# Fitting a Nanobody to a Bleomycin Resistance Protein

How does a binder grip a surface made largely of loops, where charged side chains and exposed backbone sit among a few hydrophobic groups? Water already satisfies the polar atoms, so each one that gets buried needs a new partner. A nanobody meets this problem on our target, a bleomycin resistance protein from Bacteroidota. Every structure and binding outcome here is computed, not measured.

Target: MKLQALRPIFYTTELEATIRFYVDILGFELGEKNDDWGWASLFKDAVEIMLAQPNLHTPFEKPVFTGSFYFNTDNVDALWEKLKDNVKICYEIADFEWGMREFAIYDSNGYLLQFGQPMNDLP

Starting nanobody: EVQLVESGGGLVQAGGSLRLSCAASGFTGIPPMVDWYRQAPGKQRVVVASIYKGGSTLYSNSVKGRFTISRDNAKNTVYLQMNSLKPEDTAVYYCAAQAIDAETGEYVEYWGQGTQVTVSS

A model of the two together, with the target as the first chain:
Amino acid sequence: MKLQALRPIFYTTELEATIRFYVDILGFELGEKNDDWGWASLFKDAVEIMLAQPNLHTPFEKPVFTGSFYFNTDNVDALWEKLKDNVKICYEIADFEWGMREFAIYDSNGYLLQFGQPMNDLP
Amino acid sequence: EVQLVESGGGLVQAGGSLRLSCAASGFTGIPPMVDWYRQAPGKQRVVVASIYKGGSTLYSNSVKGRFTISRDNAKNTVYLQMNSLKPEDTAVYYCAAQAIDAETGEYVEYWGQGTQVTVSS
Repeated sequence: MKLQALRPIFYTTELEATIRFYVDILGFELGEKNDDWGWASLFKDAVEIMLAQPNLHTPFEKPVFTGSFYFNTDNVDALWEKLKDNVKICYEIADFEWGMREFAIYDSNGYLLQFGQPMNDLP
Repeated sequence: EVQLVESGGGLVQAGGSLRLSCAASGFTGIPPMVDWYRQAPGKQRVVVASIYKGGSTLYSNSVKGRFTISRDNAKNTVYLQMNSLKPEDTAVYYCAAQAIDAETGEYVEYWGQGTQVTVSS
């Protein structure tokens, strides 16, 4: 048997504002939205995430995830130039000793998002 | 020294308006992001509005359509225009801004002291 996909759920008390951040600033597309459940799906290229409002079984005040979400991209410099003036920055674009050119931002709720490109990804 | 100073709070009747100001000094350019937070008695501090360097804005559902965040770059000041105020808007309002620490070169978040807004019914 196979796992077919990974679709992280980001909890938010601000569903509409979070959708606008991902769609208008990060360039995601809204997939499906269900206001009765407080839920939405977002897509960008091969990436899918889900947003959900908290409930009694999944209370939320702020992100407590001690990891990060790392996105590979085929053009990290173009993405940085598009995003840098419209996001809260964790660290600016740079080359790192692990062979990646990357930058990091926070989403509107405070989830840490990293974007990277292998430095040997050029011809 | 980077400093943020809020002003414009006060007592207002329900349905009224207030304009909060967040005056910034010591910044080396336009901050990548400025937020307005509020903290109601006995509750946690929550964001209500954000403005980014590029001009995009975001609002919490509780204030959307009633509050407007804006920036005057010539005065290094961010405003929060609060219309149609409700008793539920009673809180201490804080501005927070991201800036580069000149000694470390890292992005850090700076906070103002807060300004009290009280909305009477």

Numbering runs sequentially along each chain, with no antibody scheme. In the starting model, the binder's CDR2 loop lies against target loop residues D85, N86 and V87 and helix residues F21 and I25. CDR1 and CDR3 meet target K88 and I89, and CDR3 also reaches target E92. Each mutant is built on and compared with the best design so far, the incumbent.

## The CDR2 and CDR3 contacts

Problem: What is your best estimate: does Y52->T/Q98->F strengthen, weaken or preserve binding?

Solution: It weakens binding, by this prediction. In the incumbent, CDR2's Y52 rests against target F21, I25, N86 and V87, while CDR3's Q98 hydrogen-bonds to the backbone of target I89. Threonine offers less surface and phenylalanine cannot make that bond, but the mutant has no reliable pose, and either could be responsible.

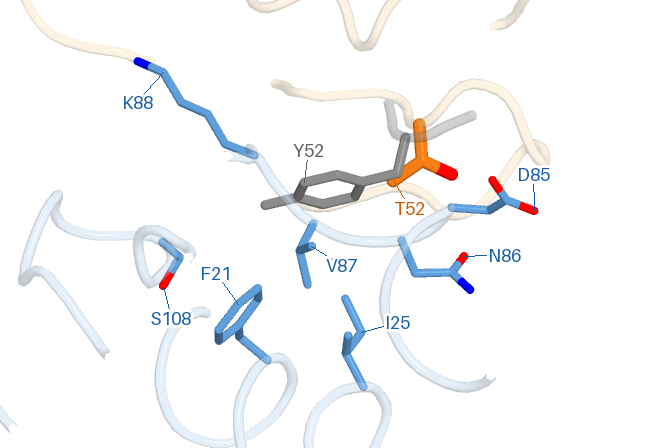
Y52->T near target F21, I25, N86 and V87, with the old side chain gray, the new one orange and target residues blue. In every panel, a dashed line is a polar contact in that particular model; the text counts only contacts that most of the models share.

Problem: If we make T57->K/Q98->M, does binding suffer?

Solution: Yes, predicted binding suffers, and the complex becomes uncertain. CDR2's T57 only grazes target R20, so lysine might bring like charges together. Methionine also lacks the amide that binder Q98 offers to target I89. We cannot separate these possible costs.

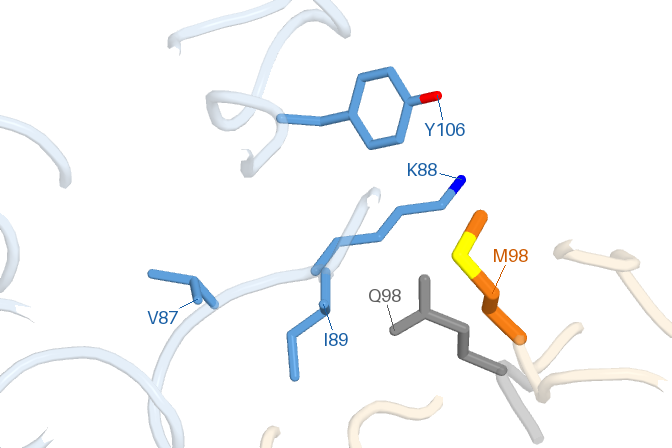
Q98->M beside target V87, K88, I89 and Y106.

Problem: Is binding lost with L58->P/Y107->F?

Solution: Yes, modelled binding declines, with no dependable placement. Binder L58 leans on target F21, and binder Y107 touches target I89 and hydrogen-bonds to target E92. Proline may distort CDR2, while phenylalanine removes the bonding hydroxyl from CDR3.

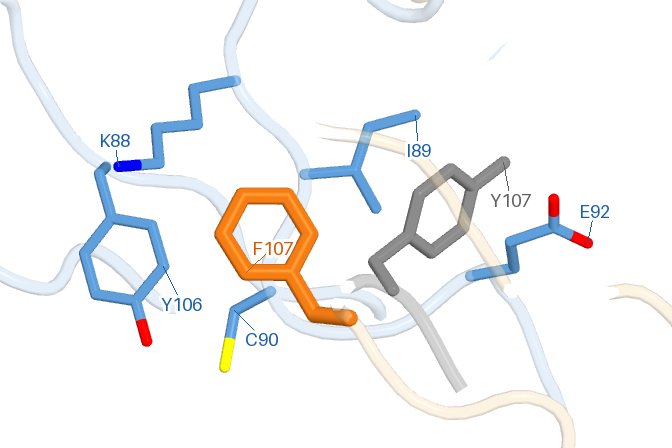
Y107->F near target I89, C90, E92 and Y106.

Problem: How would you rate S56->I/L58->N as a change to binding?

Solution: Harmful, the prediction says. CDR2's S56 touches target I25 and hydrogen-bonds to target N86. Isoleucine gives up the hydroxyl, and asparagine puts a polar group where leucine meets target F21. Both are plausible costs, though no trustworthy pose confirms either.

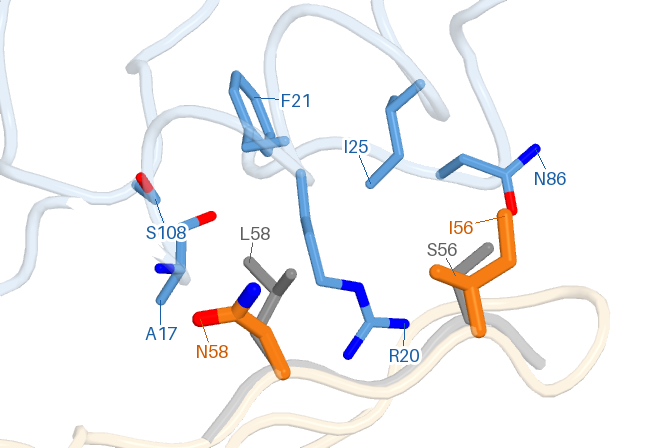
S56->I/L58->N near target R20, F21, I25 and N86.

Problem: Suppose we build T57->L/Q98->N. Does it beat the incumbent?

Solution: Probably not; it is predicted to fall short. Leucine adds hydrophobic bulk near target R20, and asparagine shortens the amide side chain that reaches target I89. The new contacts are unresolved, and the starting design remains our incumbent.

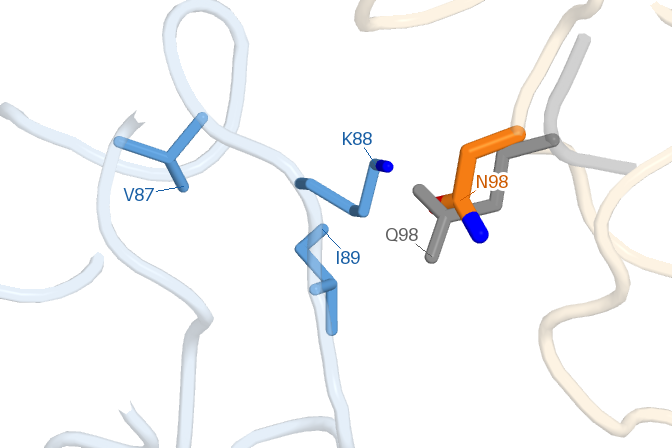
Q98->N, in the double mutant, beside target V87, K88 and I89.

## Around target K88 and its loop

Problem: Should we worry that Q98->N alone might wreck binding?

Solution: No, it is expected to enhance binding, and it is carried forward. Binder N98 keeps the contact with target K88 and the bond to target I89's backbone, though it and binder P32 stop packing against I89. Elsewhere, binder D35 gains a salt bridge to target K88, and binder L58 reaches target A17. Perhaps the shorter amide lets the surfaces settle differently. The comparison also points to T57->L as the previous mutant's liability.

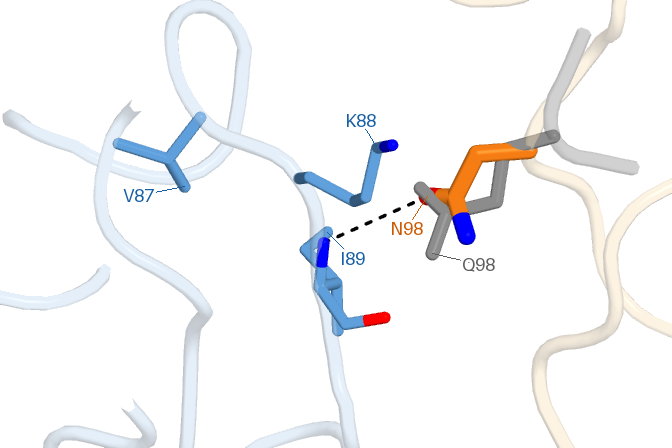
Q98->N beside target V87, K88 and I89.

Problem: Would you expect N98->D to strengthen, weaken or preserve binding?

Solution: It weakens binding greatly, by this estimate, leaving no credible pose. A negative charge beside target K88 sounds attractive, but aspartate cannot donate a hydrogen bond to the backbone carbonyl of target I89. Since the shape hardly changes, the lost donor or the added charge is the likely cause.

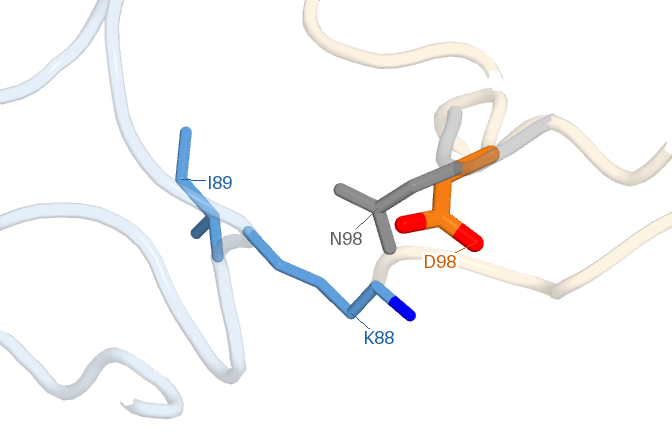
N98->D next to target K88 and I89.

Problem: Would binding suffer under D35->Y/K53->H?

Solution: Yes, severely, in the prediction. Tyrosine removes the CDR1 charge that pairs with target K88 and adds a bulky ring. CDR2's K53 lies against target D85, bonded backbone to backbone, and histidine offers that acid less positive charge. With the complex unresolved, we cannot apportion the blame.

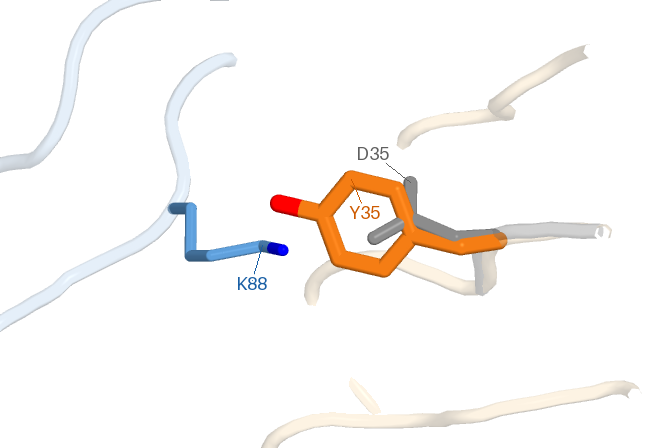
D35->Y next to target K88.

Problem: Do we lose binding with Y52->F?

Solution: Yes, computed binding declines sharply, and the placement becomes unreliable. Phenylalanine retains the ring that meets target F21, I25, N86 and V87, so the missing hydroxyl appears to matter. The incumbent shows no hydrogen bond from that group, however, and its contacts do not explain the loss.

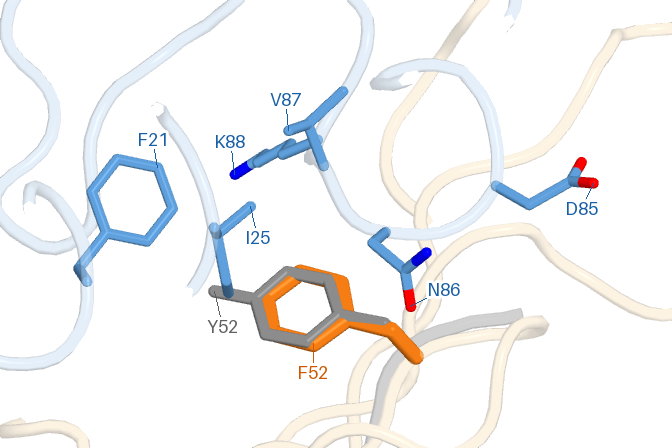
Y52->F among target F21, I25, N86 and V87.

Problem: What rating does D35->L/E109->K deserve?

Solution: Very harmful to predicted binding. In the incumbent, CDR1's D35 and CDR3's E109 both form salt bridges with target K88. One acid becomes hydrophobic and the other positive, plausibly turning attraction into repulsion, although no firm pose emerges to show it.

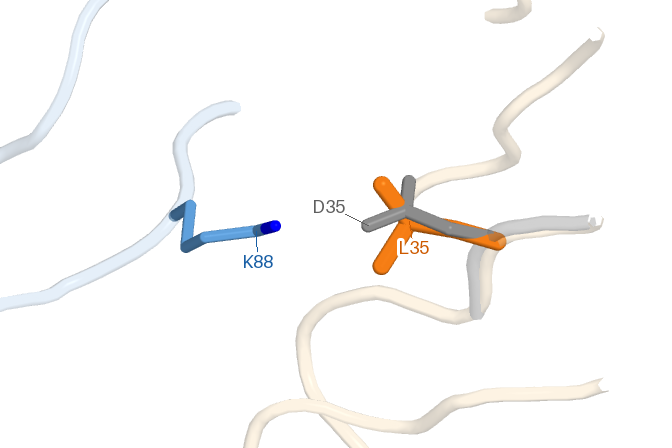
D35->L next to target K88.

Problem: If built, would Y107->L outperform the incumbent?

Solution: Probably not; its modelled binding falls far short, and its position is uncertain. Binder Y107 lies against target I89 and E92 and hydrogen-bonds to the latter. Leucine has neither the flat ring nor the hydroxyl, which suggests that hydrophobicity alone is insufficient here.

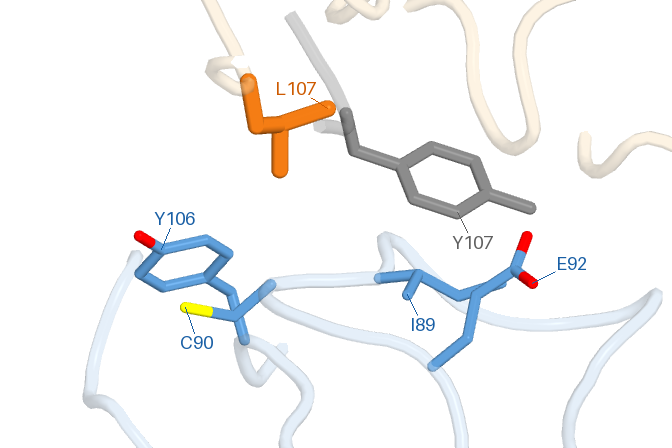
Y107->L near target I89, C90, E92 and Y106.

Problem: Is there reason to fear for binding with D35->I/G54->L?

Solution: Yes, it is predicted to worsen greatly, with no convincing complex. Isoleucine cannot form a salt bridge with target K88. CDR2's G54 bonds to target D85 backbone to backbone, and leucine may resist a turn that glycine adopts easily. Either could account for the result.

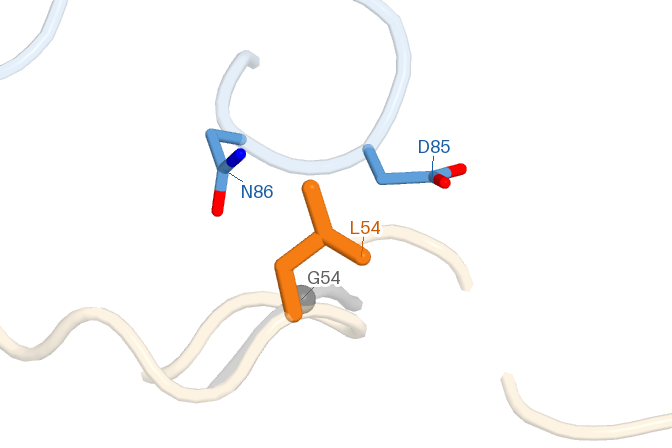
G54->L beside target D85 and N86.

Problem: What is your estimate for N98->I/E109->W: stronger, weaker or unchanged binding?

Solution: Much weaker, by this computation. Isoleucine has no side-chain donor for target I89's backbone, and tryptophan has no charge for target K88. The new arrangement is undetermined, but CDR3 presumably gives up both polar links.

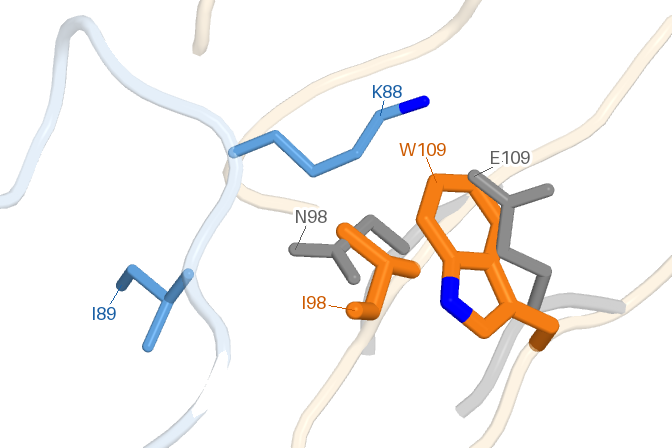
N98->I/E109->W beside target K88 and I89.

## The target surface from K84 to E92 and its neighbours

Problem: Is binding lost with P32->N/I100->K?

Solution: No, a large gain is predicted, and both mutations join N98 in the incumbent. CDR1's P32 has no steady contact, whereas N32 hydrogen-bonds to the backbone of target K84 and V87 and touches target I89. CDR3's I100 merely brushes target E92, whereas K100 forms a salt bridge with it.

Both mutations give polar target groups a partner, so neither earns sole credit. The gain comes even though binder D35 loses its bridge to target K88, framework Q44 its hydrogen bond to target E61, and binder L58 its contact with target A17.

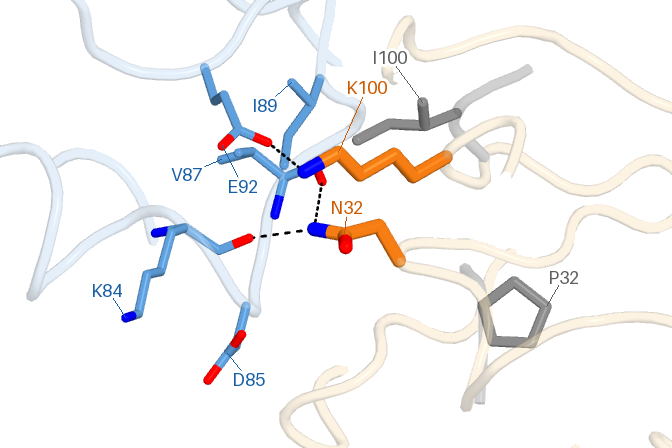
P32->N/I100->K with target K84, V87, I89 and E92.

Problem: How do you rate Y52->L/Y59->K?

Solution: Very harmful to binding, as modelled. Binder Y52 now touches target I25, N86 and V87, but leucine misses I25. CDR2's Y59 only skims target A17, and lysine likewise skims target E14 and A17. Binder S56 loses a hydrogen bond to target N86, although binder D35 regains its bridge. Poorer packing at position 52 is a reasonable suspect, but it is not isolated here.

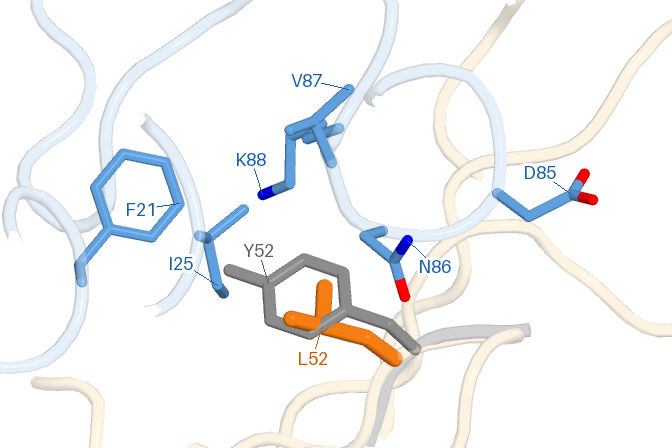
Y52->L among target F21, I25, N86 and V87.

Problem: Assuming we build M33->S/N98->W, does it beat the incumbent?

Solution: Most likely, yes: predicted binding improves, and both mutations are kept. CDR1's S33 touches target K88, as methionine does. Binder W98 preserves the K88 contact and the bond to target I89's backbone, and also reaches target Y106. Binder N32 adds a bond to I89's backbone, and the D35 bridge and Q44 hydrogen bond return.

Tryptophan combines an NH donor with a broad ring, and the smaller serine may make room for it, but their contributions are not tested separately.

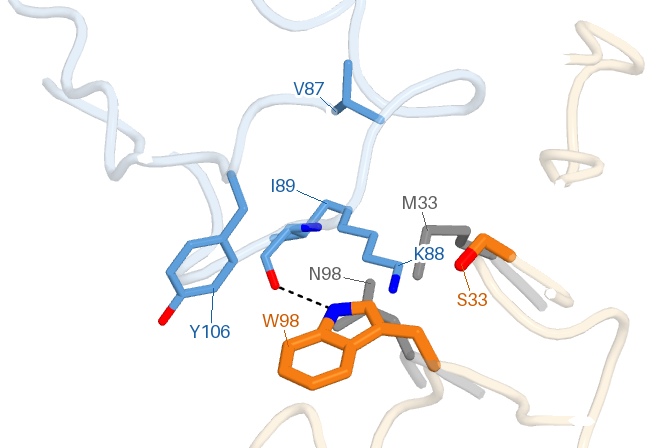
M33->S/N98->W with target V87, K88, I89 and Y106.

Problem: Should G54->Y make us nervous about binding?

Solution: Yes, binding is predicted to worsen greatly. Binder Y54 keeps the backbone bond to target D85 and adds packing against target D85 and N86, while binder K53 gains a salt bridge to D85. Yet binder S56 loses its packing and backbone hydrogen bond with N86, and framework Q44 loses its bond to target E61. The ring may displace its neighbours or strain the turn, so added contacts need not help.

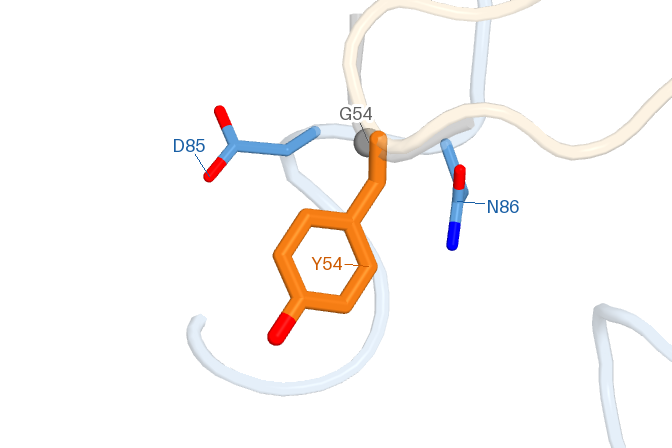
G54->Y beside target D85 and N86.

Problem: By your best estimate, does Y52->N strengthen, weaken or preserve binding?

Solution: It greatly weakens predicted binding, and no reliable pose remains. A small amide probably cannot cover target I25, N86 and V87 as tyrosine does, so polarity alone seems no substitute.

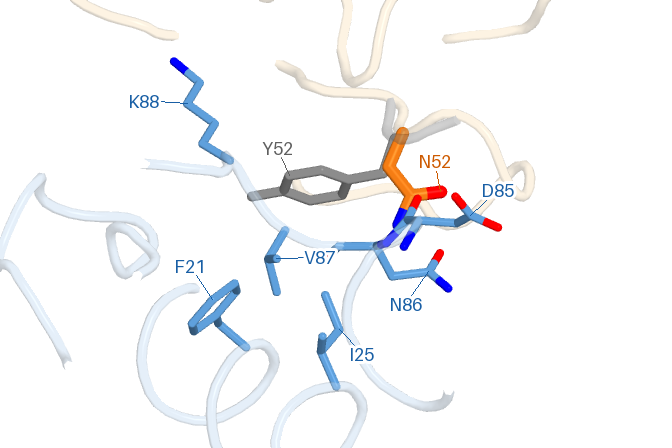
Y52->N among target F21, I25, N86 and V87.

## The whole interface

The best design carries P32->N/M33->S/Q98->W/I100->K. It is predicted to bind far better than the start, and its interface is modelled with confidence.

Final nanobody: EVQLVESGGGLVQAGGSLRLSCAASGFTGIPNSVDWYRQAPGKQRVVVASIYKGGSTLYSNSVKGRFTISRDNAKNTVYLQMNSLKPEDTAVYYCAAWAKDAETGEYVEYWGQGTQVTVSS

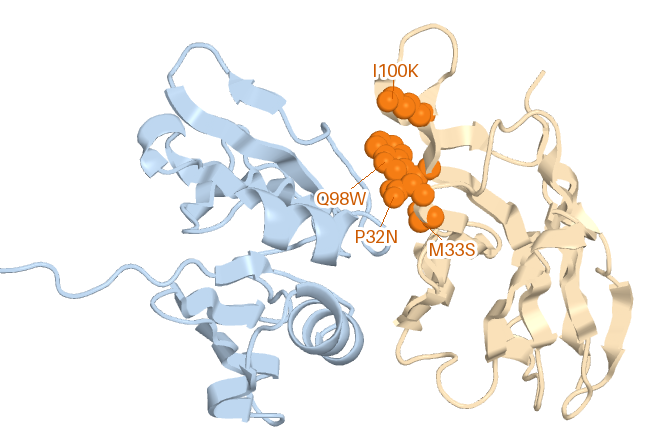
The final complex, with the target pale blue, the binder pale orange and side chains that differ from the start as orange spheres.

What does this target want, then? The predictions favor partners for its exposed loop backbone: asparagine at binder position 32 and a neutral hydrogen-bond donor at 98, where tryptophan, alongside serine at 33, fares best. They also favor complementary chemistry, with binder K100 and Y107 facing target E92, and binder D35 and E109 facing target K88. Support for those charged residues comes only from paired mutations, and the D35 bridge comes and goes.

In CDR2, the predictions favor tyrosine at 52, glycine at 54 and, less certainly, the existing S56, T57 and L58. They argue against trimming Y52 even by its hydroxyl, adding bulk at 54, placing aspartate at 98 or leucine at 107, and stripping away the acids that face target K88.